A valine on one of the target's helices marks this binding site, with two isoleucines of the starting nanobody resting against it. The target is an RNA polymerase sigma factor 70 region 4 type 2 domain-containing protein from Arcobacter sp. FWKO B, or possibly one domain of it.

Target sequence: MAVLDITGAVASNIKILQGELKNEKELIEVLKKRLTKKEFKVFVAMEEGIDESKIADMVKMDEDGVAETYQTVIKKLNQEKLKQELTL

Starting nanobody: QVQLVETGGGLVQAGGSLRLSCAASGSTFDILAMGWFRQAPGKEREFVATINFIIDYAYYADSVKGRFTISRDNGKNMVYLQMHSLKPEDTAIYYCAANENGLRLLESAVDYWGQGTQVTVSS

The predicted pose of the binder on its target:
């Protein structure tokens, strides 16, 4: 199981990224501020490649809830306001 | 600054068990990951295990999978390395490591190191 590169995970989920992402520490600070705690955990766990059934157990929701939460995060990452906060 | 203190090292016979502890103190608010490295005599320091503080998820070197378990006290900056089925090749100084600049515990990018604790496994 690979150790997560969260900068790469964010970049790969943004359709149109203009500019450079902040460093990993600053990127995580923005994500903690703009995502709910469950949203952030779901994103990190999904990008780690953890099975959805295990993620559901970790965050105490069903698998459909995990999938919906993940899609919400992807939608948020593609909003211009958040993209501006994530970049230098 | 963060200080890391390892405890629990010692001498054990092959097949035995040990539990290492690492306590982090100081400005620990921003720690994102903690873990363990080890260095055997005449060898380079190598990764053993890490735990991601965002989701409390553990990663292991292939050489220790199934025998070692890293865990964390809920909400505390204490990590443990439970070692079972110890072999003479596990003999090393075990170093606690912590990182506040990323989730990956890469040796060249570790922010804080402990002093190390000796583990000796006799045949």
């Amino acid at each position: 199981m690979a150790v997560l590169d969260i900068t790469g995970a964010v970049a790969s989920n943004i359709k149109i990224l203009q500019g450079e992402l902040k460093n990993e520490k600053e990127l995580i600070e923005v994500l903690k501020k703009r995502l709910t705690k469950k949203e952030f955990k779901v994103f990190v766990a999904m990008e780690e490649g953890i099975d959805e059934s295990k993620i559901a157990d970790m965050v105490k929701m069903d698998e459909d809830g995990v999938a919906e939460t993940y899609q919400t995060v992807i939608k948020k990452l593609n909003q211009e306001k958040l993209k501006q906060e994530l970049t230098l | 600054q963060v200080q890391l203190v390892e405890t629990g090292g010692g001498l054990v016979q092959a097949g035995g068990s040990l539990r290492l502890s690492c306590a982090a103190s100081g400005s620990t608010f921003d720690i994102l990951a903690m873990g363990w490295f080890r260095q055997a005599p005449g060898k380079e320091r190598e990764f053993v295990a890490t735990i991601n503080f965002i989701i409390d998820y553990a990663y292991y070197a292939d050489s220790v999978k199934g025998r070692f378990t890293i865990s964390r006290d809920n909400g505390k900056n204490m990590v443990y390395l439970q070692m079972h089925s110890l072999k003479p090749e596990d003999t090393a100084i075990y170093y606690c490591a912590a990182n506040e600049n990323g989730l990956r515990l890469l040796e060249s990018a570790v922010d804080y190191w402990g002093q190390g604790t000796q583990v000796t496994v006799s045949s």

All structures and effects described here come from computation, not from experiment. Residues are numbered sequentially along each chain, not by an antibody scheme. Each variant is made from, and compared with, the best design so far, called the parent sequence.

At the outset, binder I54 and I55 in CDR2 cover the target helix around V44, while Y57 and Y59 reach toward target I50, E48 and the N-terminus. In CDR1, L32 lies against target I28, and CDR3 meets target E24 and residues V3 to I6.

## Variant 1: N101F

Variant N101F behaves in the prediction as a severely compromised binder. In CDR3, N101 only grazes target E24 and K25, and with phenylalanine there the nanobody cannot be placed reliably. A rigid, nonpolar ring may fit poorly beside these charged residues.

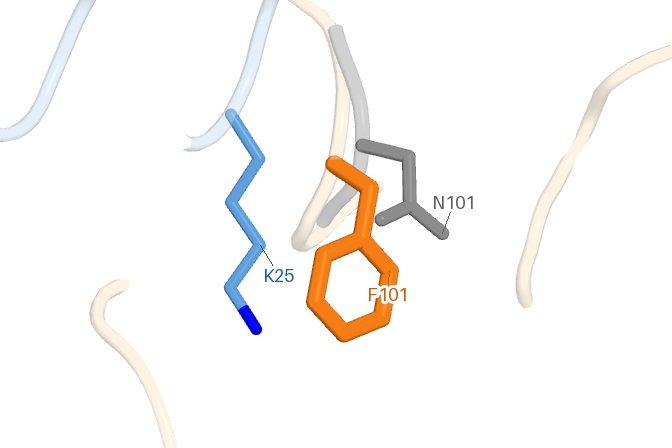
N101F near target K25, with the old side chain in gray, the new one in orange and the target in blue. Throughout, dashed lines are the polar contacts of just the one model drawn; a bond that most other predictions lack is treated as absent in the text.

## Variant 2: N101Q

If N101Q is introduced into the binder, binding is expected to stay about the same. Q101 forms a hydrogen bond with target K25, but it joins the two backbones and makes no use of the longer side chain. The edit is not kept.

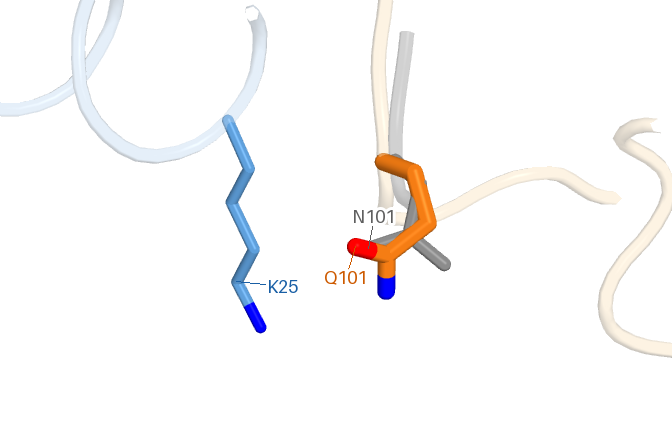
N101Q beside target K25.

## Variant 3: I55R

The thing to know about I55R is that it greatly weakens the predicted interaction. Binder I55 nestles among target K41, V44, A45 and M58, whereas the arginine variant has no dependable pose. A long, positive side chain probably suits neither this largely nonpolar patch nor its lysine.

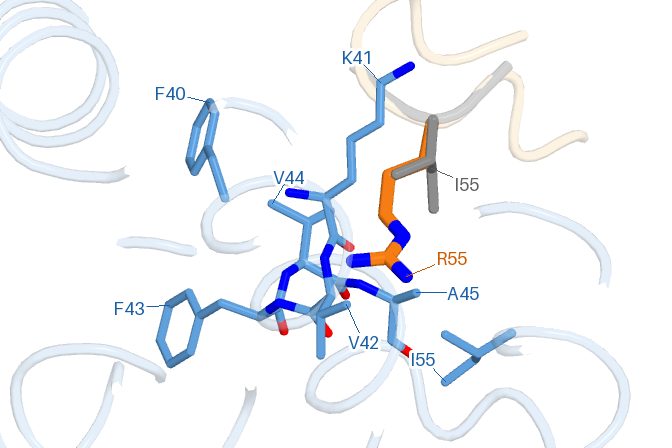
I55R laid onto the parent's pose, with target F40 through A45 and the target's own I55.

## Variant 4: I55V/G102F

For the I55V/G102F variant, the computed strength of binding shrinks sharply, and no convincing complex emerges. Valine takes a carbon away from the patch around target V44, while phenylalanine puts a ring where CDR3's G102 just brushes target E24. Either edit could be responsible.

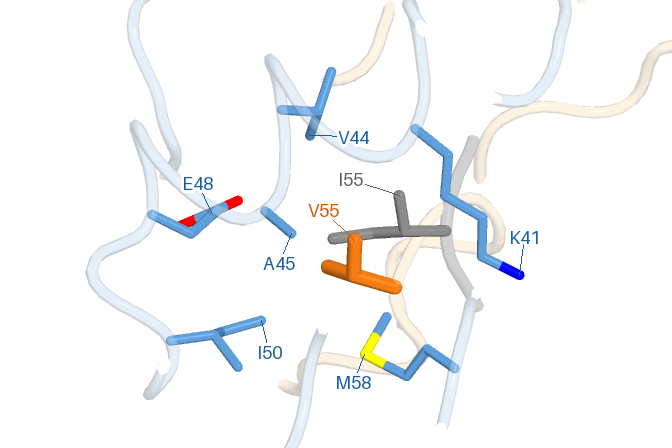
I55V among target K41, V44, A45, E48, I50 and M58.

## Variant 5: Y59A

Variant Y59A is modelled as a compromised binder. The tyrosine lies against target M1, V3 and E48 and hydrogen-bonds to E48, whereas alanine only skims M1 and V3. Binder Y57 picks up contact with E48, apparently too little to replace the lost ring and hydroxyl.

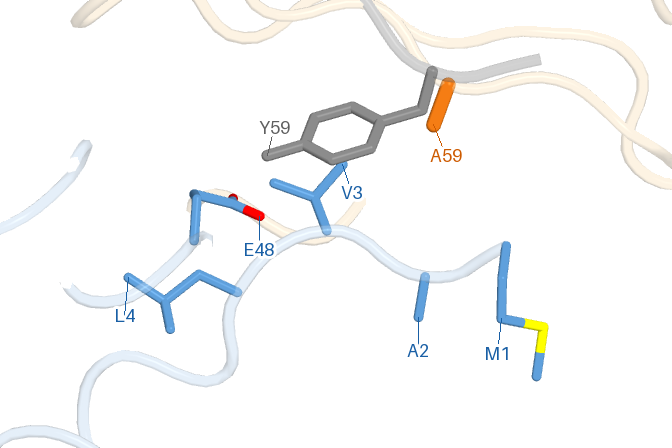
Y59A with target M1 through L4 and E48.

## Variant 6: L103K

If L103K is introduced, predicted binding stays about level. In CDR3, L103 contacts target I6 and makes a backbone hydrogen bond to E24; lysine instead leans on target V3, and the nanobody shifts. Binder F29, Y57 and E100 gain contacts with target E26, K54 and K25, respectively, while binder I55 leaves M58 and R104 leaves V3 and L4. The changes seem to cancel, and the parent sequence stands.

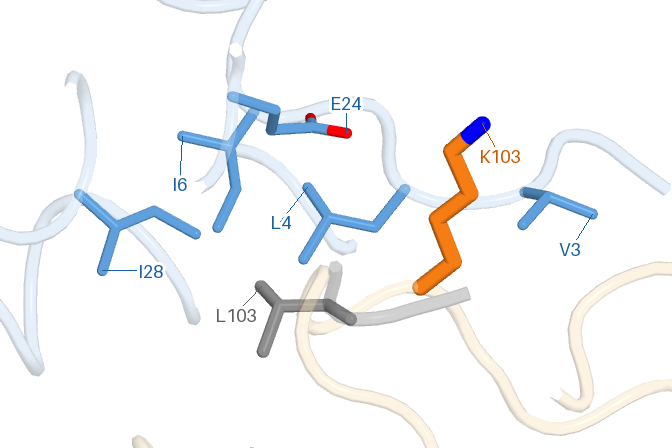
L103K with target V3, L4, I6, E24 and I28.

## Variant 7: N101G

The thing to know about N101G is that it strengthens the modelled interaction. Glycine, like the asparagine, hardly meets the target, so the differences lie elsewhere. Binder E100 gains a backbone hydrogen bond to target K25, I54 reaches K41 and Y57 reaches E48. Binder D30 no longer sits near the like charge of target E29, although R104 gives up packing against L4 and D5.

Glycine permits backbone angles that other residues resist, which may let CDR3 settle more comfortably. N101G joins the parent sequence.

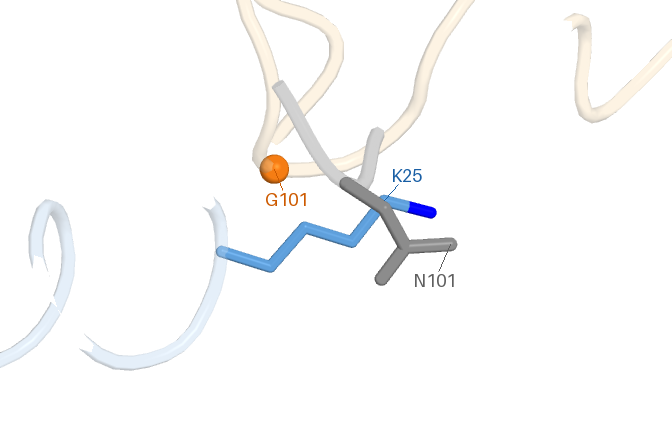
N101G near target K25, with the old binder laid onto the new pose.

## Variant 8: L103F

For the L103F variant, the predicted strength of binding shrinks. The ring reaches target L4, I28 and V44 as well as I6, but binder residues 103 and 104 both lose their backbone hydrogen bonds to target E24. Binder Y57 also parts from E48, and Y59 from V3. The broader packing appears not to repay these losses.

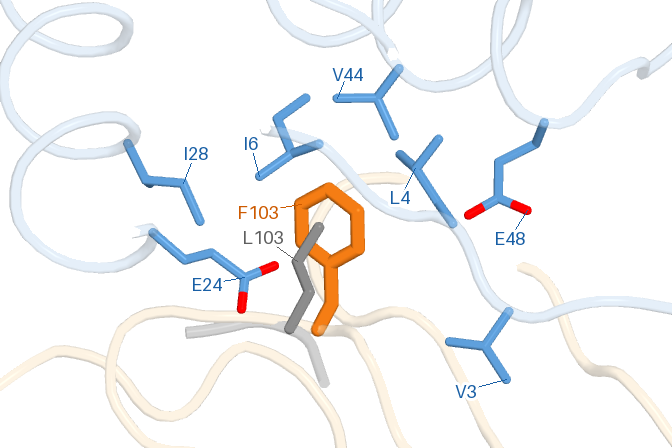
L103F among target V3, L4, I6, E24, I28, V44 and E48.

## Variant 9: I55M

Variant I55M behaves computationally as a much poorer binder, with no trustworthy pose. Methionine is nonpolar like isoleucine, but longer, unbranched and more flexible. The patch formed by target K41, V44, A45 and M58 therefore seems to select for shape as well as hydrophobicity.

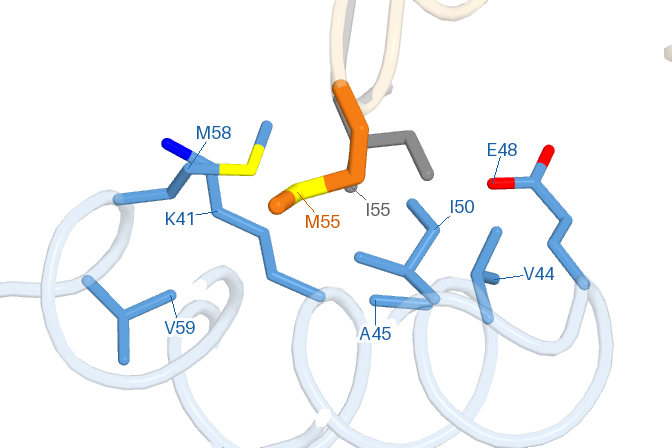
I55M with target K41, V44, A45, M58 and their neighbours.

## Variant 10: Y57V/Y59N

If Y57V/Y59N is introduced, binding is expected to weaken. Between them, the two tyrosines cover target A2, V3, E48 and I50. Their shorter replacements only brush the surface, V57 at I50 and N59 at M1 and A2, and the hydrogen bond to E48 disappears, though binder I55 now touches that glutamate. Lost reach is a likely cause, but its cost cannot be divided between the edits.

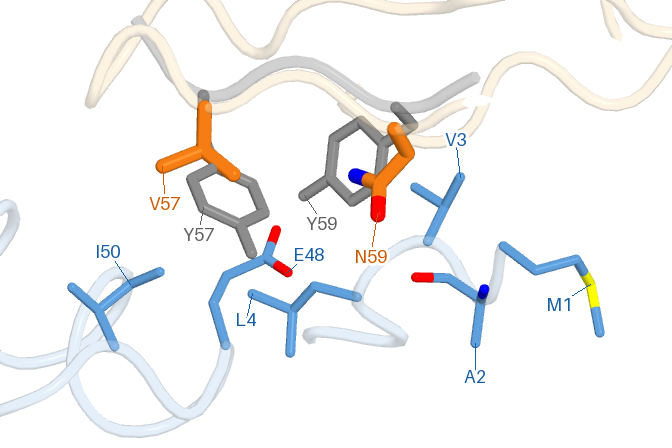
Y57V/Y59N with target M1 through L4, E48 and I50.

## Variant 11: I54V/G101H

The main point about I54V/G101H is that it greatly weakens the computed interaction. V54 keeps the isoleucine's contacts with target F40, K41 and V44. H101 presses on target K25, and binder E100 loses its backbone bond to that lysine. The parent's salt bridge from D30 to target K32 also goes, as does Y57's contact with E48. The result echoes N101F and casts suspicion on a ring at 101, although histidine is not tested alone.

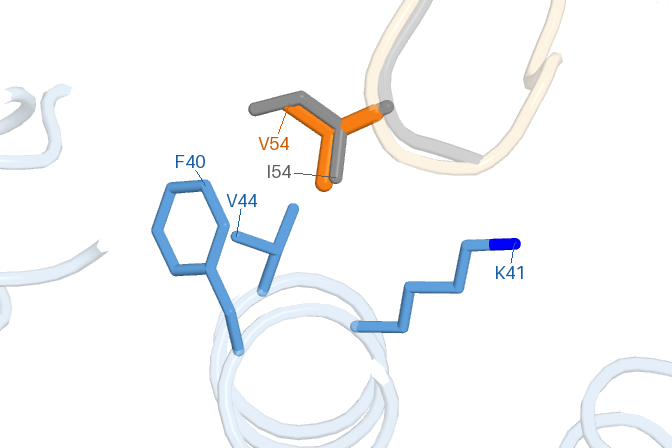
I54V against target F40, K41 and V44.

## Variant 12: G102S

For the G102S variant, the modelled strength of binding falls. Glycine sits lightly against target E24, K25 and I28, and serine adds a hydrogen bond to E24. However, binder R104 loses its backbone bond to the same glutamate, and D30 loses its salt bridge to target K32. The new bond seems to cost more than it brings.

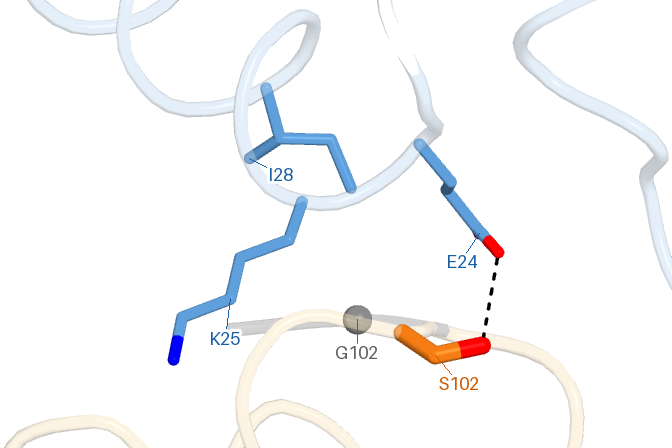
G102S beside target E24, K25 and I28.

## Variant 13: I54L/I55P

Variant I54L/I55P is predicted to be a severely compromised binder and finds no reliable placement. Both edits alter the residues covering the target helix from F40 to A45. Leucine moves the side-chain branch, and proline constrains the backbone and removes its amide hydrogen, so either may distort the fit of CDR2.

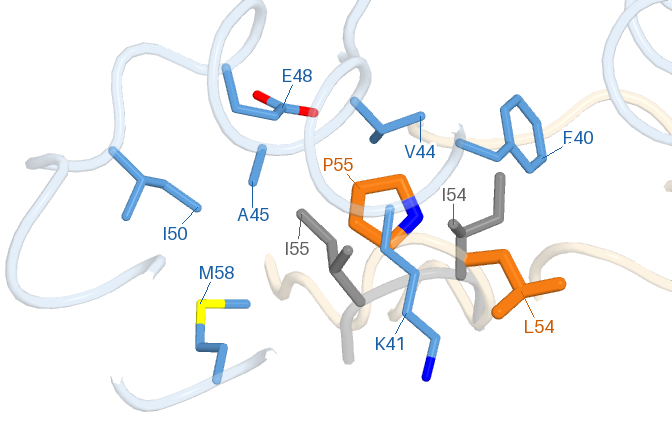
I54L/I55P laid onto the parent's pose, with target F40, K41, V44, A45, E48, I50 and M58.

## Variant 14: D30R

If D30R is introduced into CDR1, predicted binding weakens. Aspartate pairs with target K32, whereas arginine carries the same charge as that lysine and finds no lasting partner. Binder L103 also trades target I6 for I28, but the lost salt bridge is the simplest explanation.

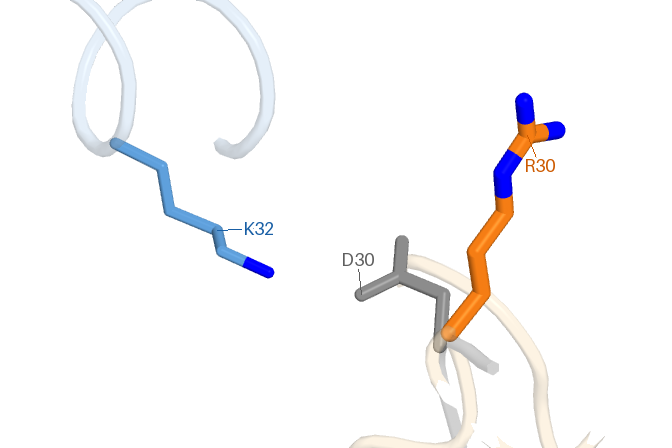
D30R near target K32.

## Variant 15: I54T/L103F

The thing to know about I54T/L103F is that it weakens the modelled interaction. Threonine still meets target F40, K41 and V44, but brings a hydroxyl to a mostly nonpolar surface. F103 contacts target L4, I28 and V44 in place of I6 and loses the backbone bond to E24, while binder E100 loses its bond to K25. Both edits may contribute.

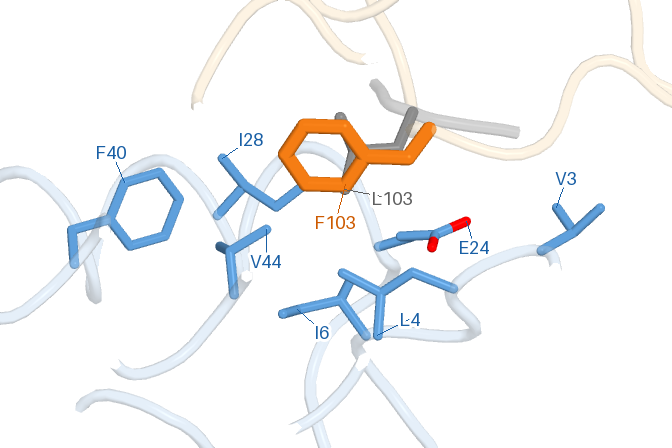
L103F among target V3, L4, I6, E24, I28, F40 and V44.

## Variant 16: I54V/L105F

For the I54V/L105F variant, the predicted strength of binding grows substantially. V54 holds target F40 and V44 but releases K41. In CDR3, L105 has no consistent contact, and F105 only grazes target V3. Elsewhere, binder I55 gains target E48, and L103 moves from I6 to I28. These modest changes do not explain so large a gain, and neither edit can be credited alone. Both enter the parent sequence.

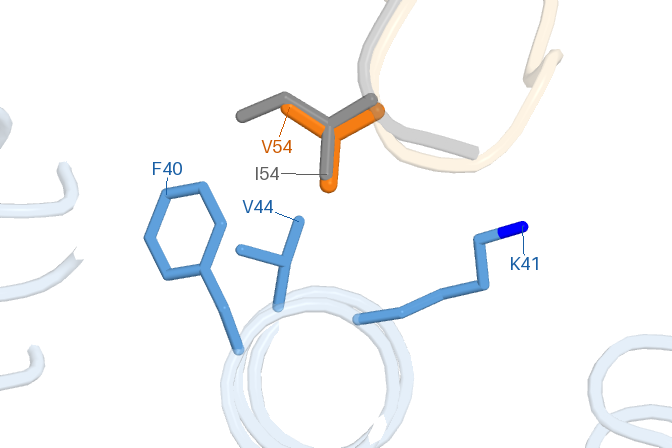
I54V with target F40, K41 and V44.

## Variant 17: V54I/R104I

Variant V54I/R104I behaves in the model as a far weaker binder. Restoring isoleucine at 54 recovers contact with target K41, and I104 keeps the arginine's packing and backbone bond to target E24. The only contact lost is between binder Y59 and target M1, which leaves the size of the drop unexplained.

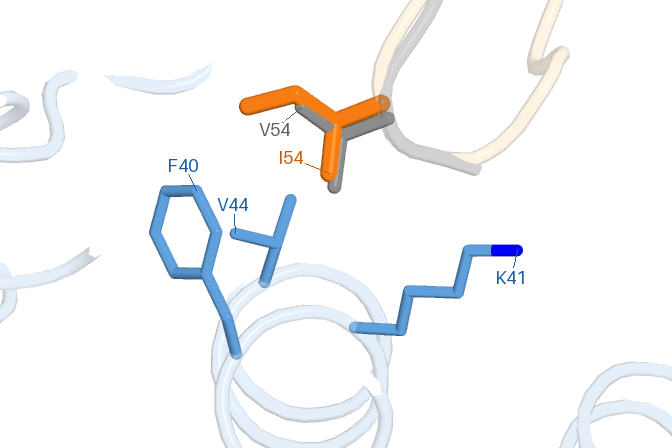
V54I against target F40, K41 and V44.

## Variant 18: I55F/Y59S

If I55F/Y59S is introduced, binding is expected to weaken greatly, and no credible pose remains. Phenylalanine may be too bulky for the isoleucine's seat among target V44, A45 and M58. Serine is probably too short to span the target's N-terminus and E48 as tyrosine does. The two effects cannot be separated here.

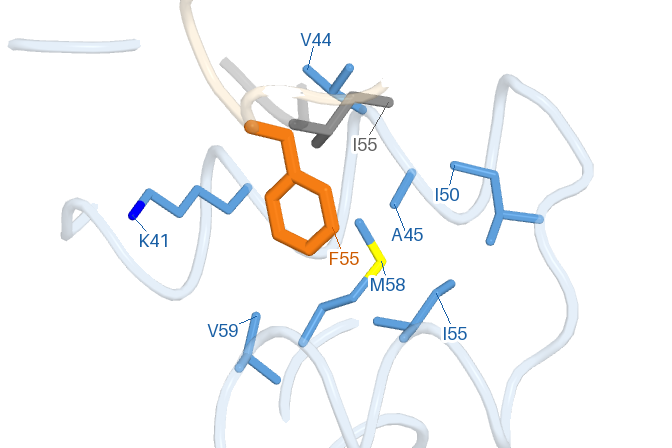
I55F with target K41, V44, A45, I50, M58, V59 and the target's own I55.

## Variant 19: L103F/R104T

The point to note about L103F/R104T is that it strengthens the predicted interaction. Where leucine rests on target I28, F103 spans I6, I28, F40 and V44, and it retains the backbone bond to E24. T104 keeps its own backbone bond to E24 and adds another hydrogen bond to it. Contact with target K41 passes from binder I55 to V54.

In variants 8 and 15, the same ring comes at the expense of bonding to E24. Threonine may help the loop hold both, although the parent sequence now also contains V54 and F105, which could matter. Both edits are kept.

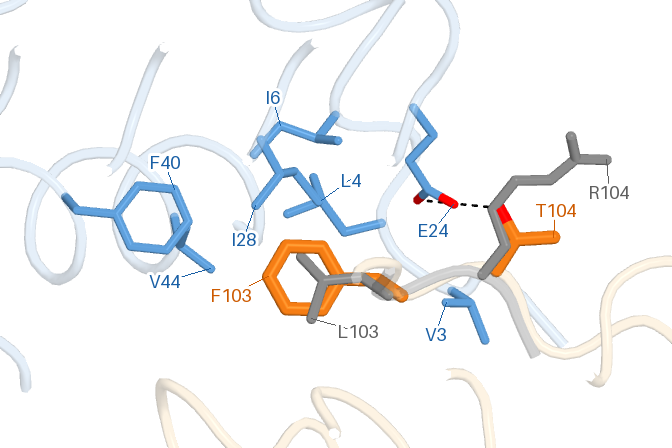
L103F/R104T with target V3, L4, I6, E24, I28, F40 and V44.

## What the target asks of a binder

The best design overall is variant 19, which carries I54V/N101G/L103F/R104T/L105F and is predicted to bind far better than the starting nanobody.

Final sequence: QVQLVETGGGLVQAGGSLRLSCAASGSTFDILAMGWFRQAPGKEREFVATINFVIDYAYYADSVKGRFTISRDNGKNMVYLQMHSLKPEDTAIYYCAANEGGFTFLESAVDYWGQGTQVTVSS

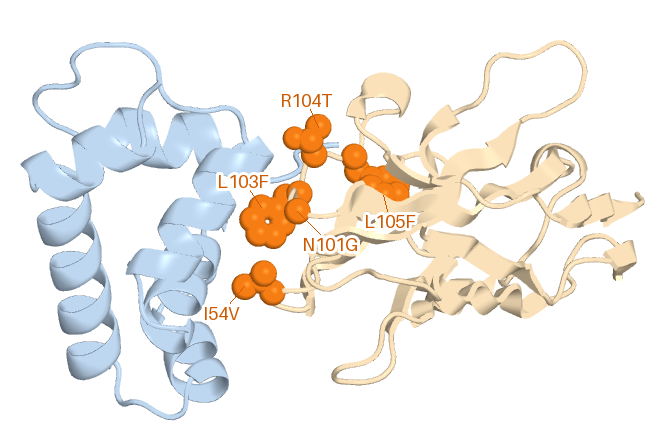
The whole final complex, with the target in pale blue, the binder in pale orange and the side chains that differ from the start as orange spheres.

The predictions favor a nonpolar centre built around target V44. In CDR2, this means a compact, branched residue at 54 and isoleucine at 55, where every variant with a replacement loses its defined pose. Tyrosines at 57 and 59 extend the interface over target E48, I50 and the N-terminus. In CDR3, phenylalanine at 103 is favored in the company of T104, V54 and F105, where its wider packing coexists with hydrogen bonds to target E24. The separate role of F105 remains unclear.

Around this centre, the predictions favor glycines at 101 and 102 and polar partners for the target's lysines. In the final model, binder D30 pairs with target K32, while N99, the backbone of E100 and D111 engage target K25. The changes to avoid are rings at 101, side chains at 102, a different shape or charge at 55, short residues at 59 and a positive charge at 30.